Antibody mutations against a YaaL family protein

The target is a YaaL family protein from Bacillota, or possibly one domain of it: MGHKAVLFKKRRAPDSELDDLLQSLSCTQREIDQAYNRFNFTSDPDLIESCVYEISALQCRYNYLLRRVKEHRGAALRPLPPREV

The starting antibody Fv, numbered sequentially along each chain: VH: EVQLQESGPSLVKPSQTLSLTCSVTGDSVSRRAYSWIRKFPGNKLEYMGYIYFDGNIKYHPSLKSRISITRDTSKNQHYLQLSSVTTEDTATYYCANNAGQYWGEGTLVTVSA VL: DIVLTQSPATLSVTPGDSVSLSCRASQSISSDLHWYQQKSHESPRLLIKYVSESLSGIPSRFSGSGSGTDFTLSINSVETEDFGMYFCQQGYNSPLTFGGGTKLEIK

Computed backbone of the complex, before any changes:
Amino acid sequence: MGHKAVLFKKRRAPDSELDDLLQSLSCTQREIDQAYNRFNFTSDPDLIESCVYEISALQCRYNYLLRRVKEHRGAALRPLPPREV
Amino acid sequence: EVQLQESGPSLVKPSQTLSLTCSVTGDSVSRRAYSWIRKFPGNKLEYMGYIYFDGNIKYHPSLKSRISITRDTSKNQHYLQLSSVTTEDTATYYCANNAGQYWGEGTLVTVSA
Amino acid sequence: DIVLTQSPATLSVTPGDSVSLSCRASQSISSDLHWYQQKSHESPRLLIKYVSESLSGIPSRFSGSGSGTDFTLSINSVETEDFGMYFCQQGYNSPLTFGGGTKLEIK
């Protein structure tokens, strides 16, 4: 019955490591968006430079997390069975 | 002093592509974020998208299939293209920087057969 | 999308009155709320960022408050040059959205 075991990943059992990676991706994306917004409201040259480095570092972390998610899925690149709704 | 100026056609026919240019003086387009914002009849404002110092772009999801924002750093300009326009795209189009710290004068674009 | 609801839609006042403009968000946006002014025949300008941080050159009669979902722009002793449209805008989540505006007009 799973309620939103969301579902179309039935052949690959729920995986707390994958769930943690996906949550970290989402959080990192939010941090990136917030850093771009702070950049929009910053005029001091040193603070602008600080924000540029922060965005770069967050993007690297996002890319790492994304690669980890792909590797986790890539070990089982078989499509999940379709589920009629 | 930072100044922004929109330029482009004031009348576009339905199904055509609207193309606008934002020219920036007094600052560099590669040091700040720039956005396109439009104001519909009835005073509704909408962010269409923005381009950042590193060339990254964020589009409004409802426009993503037909919008393009680009820049030319050597000309200190950025550009808006909106394809497949309808009369619902009639609005005053603004370019702005720093989340609206400096705005252009705006240009009214009418989409009419 | 985060919806910002501004009220009232129109405020009719006499110069010298003090007023408050409301902006309510459909979900918490923390303090990521900004206020713009647009006078007739002019482009919008940013008045206040992050709820209460006034930009340089903005008269001290403008102030902002609030957090979470409920935000207020206050104008002490309205002057004739203050009439026009006022918009709130959230920067918390994409897409960035504006409120529907409040028109401040002379009574």

All structures and binding effects here are computed rather than measured, and they could be mistaken.

The first candidate models threonine in place of light Gly91, in CDR-L3, and it appears to leave binding about the same. The starting design has no reliable placement on the target, and adding a small polar side chain does not give it one. The starting design remains the baseline.

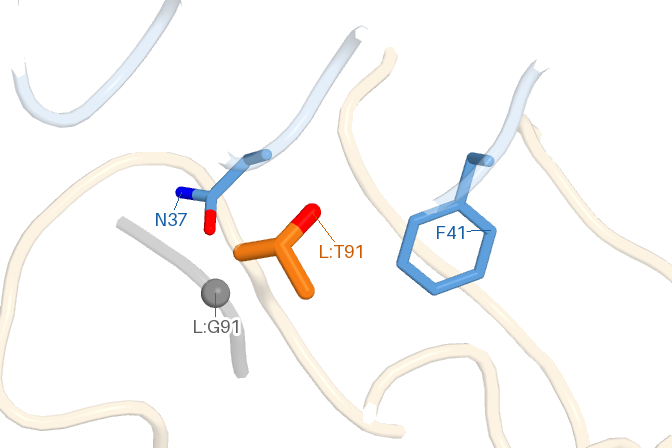
Threonine in place of light Gly91 near target Asn37 and Phe41, with old side chains gray, new ones orange and target residues blue. These views use one predicted model apiece and draw its polar contacts as dashes; some don't hold up in repeat predictions, and the text doesn't count them.

Introducing threonine in place of heavy Tyr52, in CDR-H2, together with glutamine in place of light Gly91 is predicted to lower binding. One mutation removes an aromatic ring and the other adds a long polar side chain. The position of the antibody is uncertain both before and after, so contacts cannot say which matters. Neither is kept.

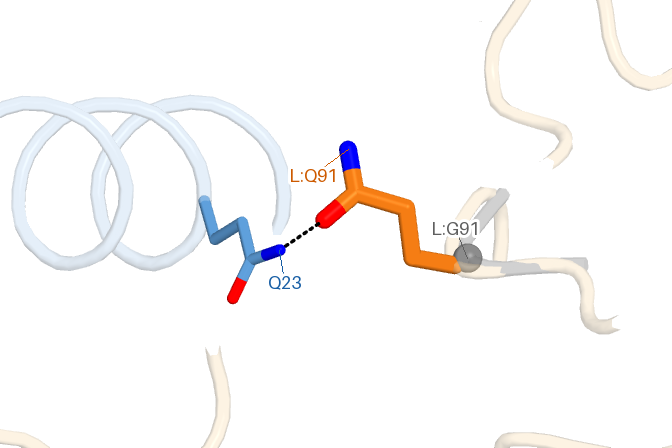
Glutamine in place of light Gly91, with the old binder laid onto the new pose and target Gln23 drawn.

Computed for isoleucine in place of heavy Val29 and leucine in place of light Tyr92: tighter binding. The antibody now settles into a definite position. Light Leu92, in CDR-L3, rests against target Gln34, and its backbone hydrogen-bonds to target Asn37. Heavy Ile29, in CDR-H1, makes no consistent contact. The smaller leucine may let its loop approach the target helix, though an indirect effect of the isoleucine is also possible. The pair becomes the baseline.

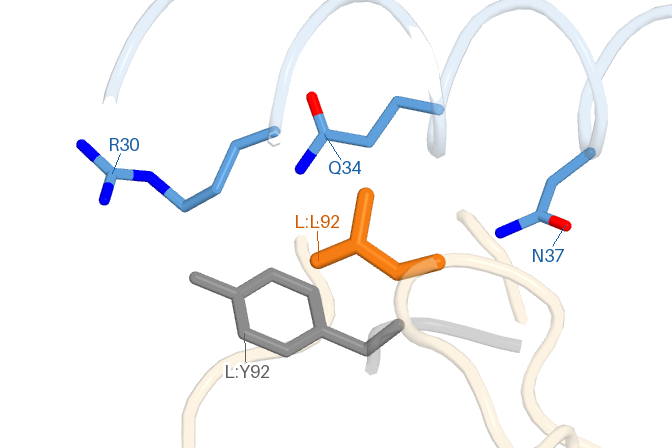
Leucine in place of light Tyr92, with target Arg30, Gln34 and Asn37.

The predicted affinity with leucine in place of heavy Asn98 and serine in place of heavy Ala99 trails that of the baseline. In the baseline, both of these CDR-H3 residues lie against target Asn40, and Ala99 also meets target Phe41. The candidate loses its defined placement. Leucine may fit poorly here, or serine may put a hydroxyl where a methyl better suits the aromatic ring. Both are dropped.

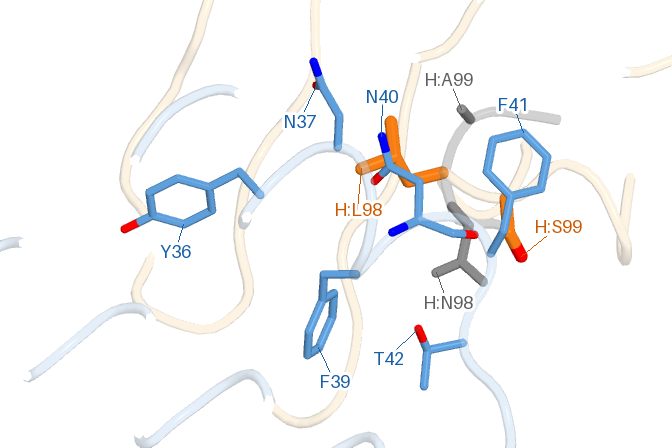
Leucine in place of heavy Asn98 and serine in place of heavy Ala99, laid onto the earlier pose beside target Tyr36, Asn37 and Phe39 through Thr42.

With phenylalanine in place of heavy Tyr50, binding is presumably enhanced. The tyrosine, in CDR-H2, has no lasting contact, whereas the phenylalanine sits against target Asn40. Heavy Asn98 gains hydrogen bonds to the backbone of target Phe39 and Thr42, and heavy Ala99 forms a backbone-to-backbone hydrogen bond with target Asn40, although light Leu92 leaves target Gln34. Since only a hydroxyl is removed, that group probably hinders close seating. Phe50 joins the baseline.

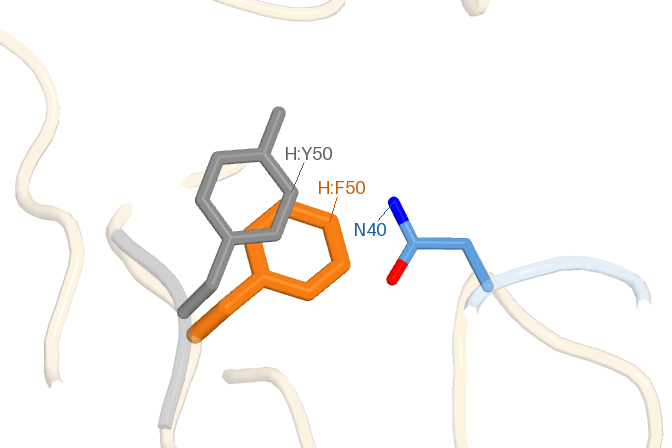
Phenylalanine in place of heavy Tyr50, with target Asn40.

With valine in place of heavy Asn98, phenylalanine in place of heavy Gly100 and leucine in place of light Asn93, the modeled affinity rises. Position 98 gives up its hydrogen bonds to the backbone of target Phe39, Asn40 and Thr42 for nonpolar contact with target Phe41. Heavy Phe100 reaches target Ser43 and Ile48, where glycine had no steady contact. Light Leu93 only grazes target Gln34 and Asn37, much as the asparagine grazed Asn37.

Elsewhere, heavy Lys58 hydrogen-bonds to target Asn37, light Ser94 does so to target Asp33, and heavy Ala99 meets target Thr42. Burying more nonpolar surface plausibly outweighs the lost bonds, but no single mutation can take the credit. All three are carried forward.

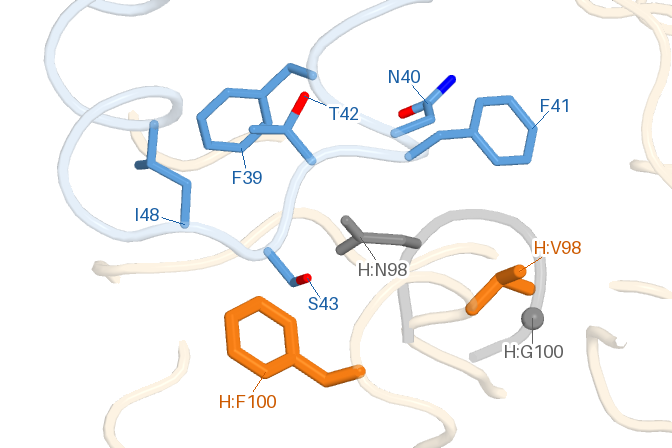
Valine in place of heavy Asn98 and phenylalanine in place of heavy Gly100, with target Phe39 through Ser43 and Ile48.

The next candidate models tryptophan in place of light Leu96, and it appears to impair binding severely. The leucine, in CDR-L3, only brushes target Asn37 and Asn40, yet with tryptophan the antibody has no dependable placement. Slight contact need not mean spare room: the large, rigid indole may crowd the target or the neighboring heavy chain. Leu96 stays.

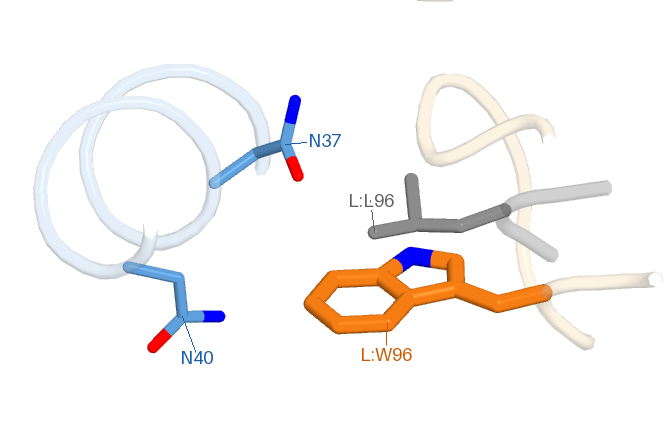
Tryptophan in place of light Leu96, with target Asn37 and Asn40.

Introducing tyrosine in place of heavy Phe50 and aspartate in place of light Leu93 is expected to lower binding sharply. The baseline has Phe50 against target Asn40 and Leu93 at the fringe of target Gln34 and Asn37, while the candidate cannot be placed with confidence. The returning hydroxyl is a suspect, given the earlier result at heavy position 50, but a new negative charge at the edge of the interface could also contribute. The baseline is unchanged.

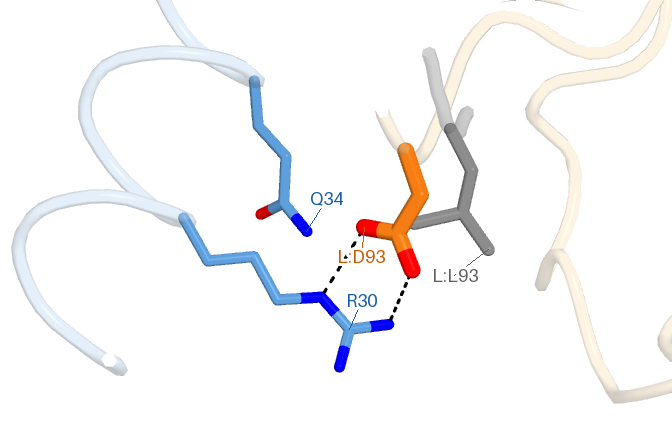
Aspartate in place of light Leu93, with target Arg30 and Gln34.

Computed for phenylalanine in place of heavy Tyr52: much weaker binding. The tyrosine lies against target Tyr36, Phe39 and Asn40 and hydrogen-bonds to Asn40. Phenylalanine keeps the ring, but the complex becomes ill defined, suggesting that the hydroxyl anchors it. The same substitution that helps at heavy position 50 thus hurts two residues away, where the tyrosine has a polar partner. Tyr52 is retained.

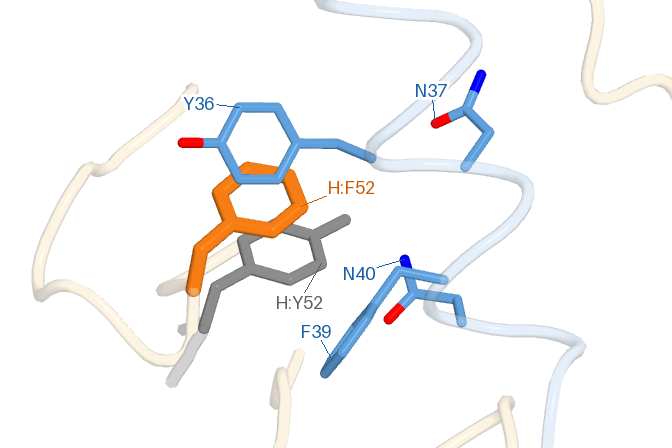
Phenylalanine in place of heavy Tyr52, with target Tyr36, Asn37, Phe39 and Asn40.

The predicted affinity with threonine in place of heavy Tyr52, now on its own, falls far below that of the baseline. Again no clear arrangement emerges. Threonine has a hydroxyl, but it is probably too short to reach target Asn40 and cannot cover target Tyr36 and Phe39. Together, the two substitutions suggest that this site needs both the ring and the hydroxyl at its tip, so the tyrosine stays.

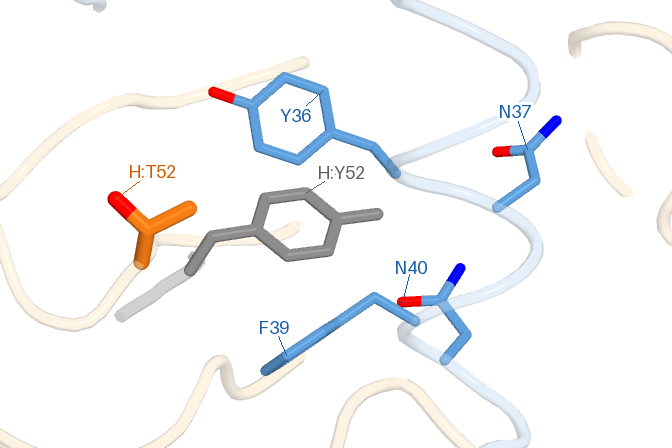
Threonine in place of heavy Tyr52, laid onto the earlier pose beside target Tyr36, Asn37, Phe39 and Asn40.

With valine in place of heavy Asp54, binding is presumably much reduced. The aspartate, in CDR-H2, hydrogen-bonds to target Tyr36, and a carboxylate is a good acceptor for a tyrosine hydroxyl. Valine's side chain cannot make such a bond, which may be why the antibody no longer finds a settled position. The mutation is discarded.

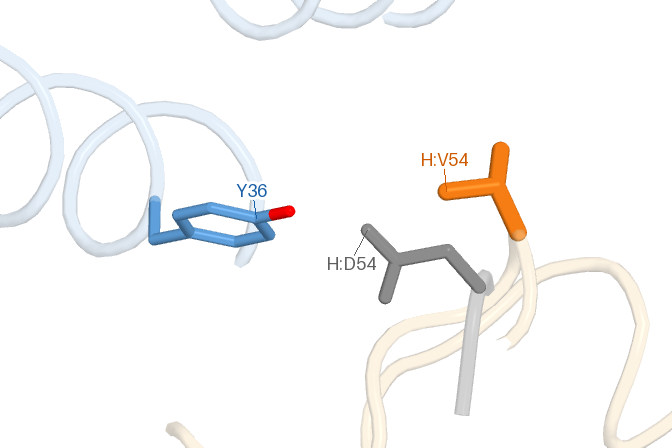
Valine in place of heavy Asp54, with target Tyr36.

With leucine in place of heavy Phe53 and isoleucine in place of light Leu93, the computed affinity falls steeply. Phe53, in CDR-H2, covers a hydrophobic patch of target Phe39, Val52 and Ile55, while Leu93 is marginal to the interface. The candidate's placement is unreliable. Losing the broad aromatic face seems the likelier cause, although the two mutations are not separated. Neither is adopted.

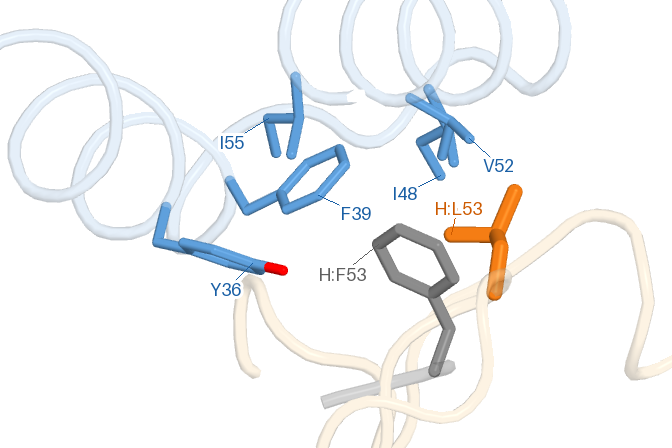
Leucine in place of heavy Phe53, with target Tyr36, Phe39, Ile48, Val52 and Ile55.

What is modeled next is serine in place of light Asp32, and it appears to enhance binding. Neither residue at this CDR-L1 position touches the target consistently. Light Lys49, in the framework, gains a hydrogen bond to target Ser43, while the backbone of light Gly91 loses one to target Asn37. The effect looks indirect, perhaps through removal of a negative charge, and the contacts do not fully explain it. Ser32 enters the baseline.

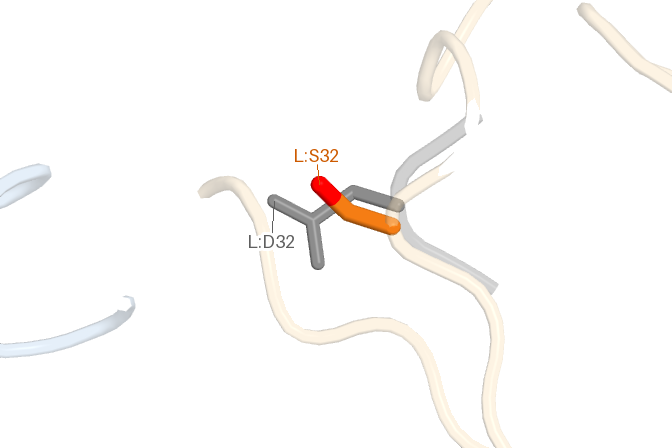
Serine in place of light Asp32, with no target residue close enough to draw.

Introducing tryptophan in place of heavy Phe50 and aspartate in place of heavy Gln101 is predicted to raise binding. Trp50 lies against target Asn40 as phenylalanine does, and position 101, in CDR-H3, stays clear of the target. The backbone hydrogen bond between heavy Ala99 and target Asn40, which had lapsed along the way, returns. The larger ring may fill the space better, or the aspartate may steady its loop. Both pass into the baseline.

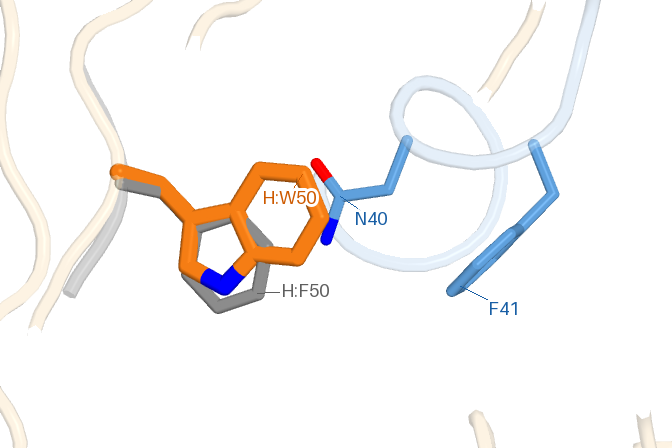
Tryptophan in place of heavy Phe50, with target Asn40 and Phe41.

Computed for tyrosine in place of heavy Trp50: weaker binding. Firm contact with target Asn40 shrinks to a glancing one. Heavy Asn56 gains contact with target Tyr36, and the backbone of light Ser94 bonds to target Asp33, but these apparently do not compensate. Tyrosine has now fared worse than both phenylalanine and tryptophan, so its hydroxyl seems a likelier problem than ring size. Trp50 is kept.

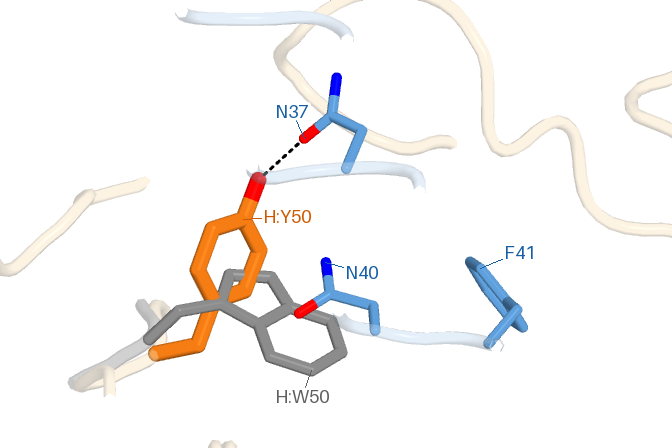
Tyrosine in place of heavy Trp50, with target Asn37, Asn40 and Phe41.

The expected affinity with serine in place of heavy Asp54 lags far behind that of the baseline. Aspartate both hydrogen-bonds to and presses against target Tyr36, whereas serine scarcely reaches it. Heavy Phe53 also loses target Ile55, and heavy Lys58 loses its hydrogen bonds to target Asn37 and the Asp33 backbone. Light Leu92 regains target Gln34, and the light Ser94 backbone bonds to target Asp33. As valine also fares badly, the carboxylate probably helps hold all of CDR-H2 in position, and polarity alone seems insufficient. Asp54 stays.

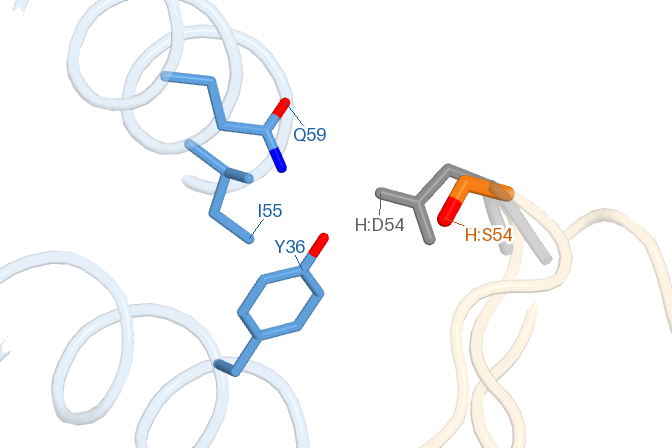
Serine in place of heavy Asp54, with target Tyr36, Ile55 and Gln59.

The best design is the baseline established by heavy Trp50 and Asp101. It also carries heavy Ile29, Val98 and Phe100 and light Ser32, Leu92 and Leu93. It is predicted to bind far better than the starting design, with a confidently modeled interface.

Its sequence is: VH: EVQLQESGPSLVKPSQTLSLTCSVTGDSISRRAYSWIRKFPGNKLEYMGWIYFDGNIKYHPSLKSRISITRDTSKNQHYLQLSSVTTEDTATYYCANVAFDYWGEGTLVTVSA VL: DIVLTQSPATLSVTPGDSVSLSCRASQSISSSLHWYQQKSHESPRLLIKYVSESLSGIPSRFSGSGSGTDFTLSINSVETEDFGMYFCQQGLLSPLTFGGGTKLEIK

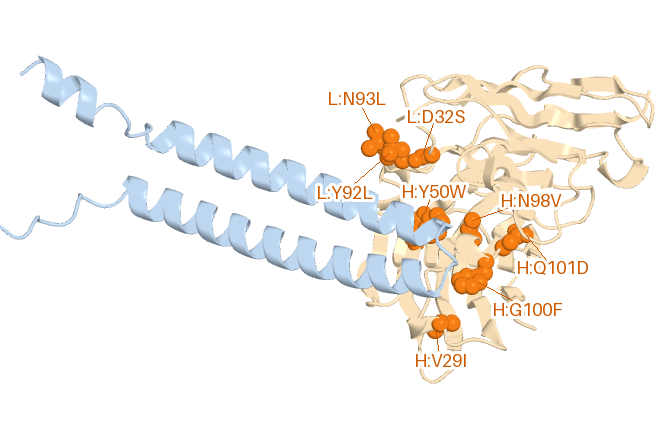
The whole final complex, with the target pale blue, the binder pale orange and side chains that differ from the start as orange spheres.

The predictions favor a binder that grips the target helix from Asp33 to Phe41, along with the loop that follows. CDR-H2 gives the clearest guidance: tyrosine at heavy 52 to cover and hydrogen-bond to target Asn40, aspartate at heavy 54 for target Tyr36, and tryptophan or phenylalanine at heavy 50 against Asn40. Phenylalanine at heavy 53 appears to suit the patch of target Phe39, Val52 and Ile55.

Target Phe41 is best served in these models by a largely nonpolar enclosure, formed by heavy Val98 and Ala99 with light His34, Tyr50, Gln89 and Leu96, while heavy Phe100 extends to target Ile48. Polar groups complete the site. Heavy Lys58 forms a salt bridge with target Asp33, and it joins light Ser94 and the light Leu92 backbone in hydrogen-bonding to target Asn37. Light Lys49 bonds to target Ser43 and the Phe41 backbone.

The predictions disfavor tyrosine at heavy 50, loss of either the ring or the hydroxyl at heavy 52, valine or serine at heavy 54, and tryptophan at light 96. They also prefer serine to aspartate at light 32, even though that position lies outside the direct contacts.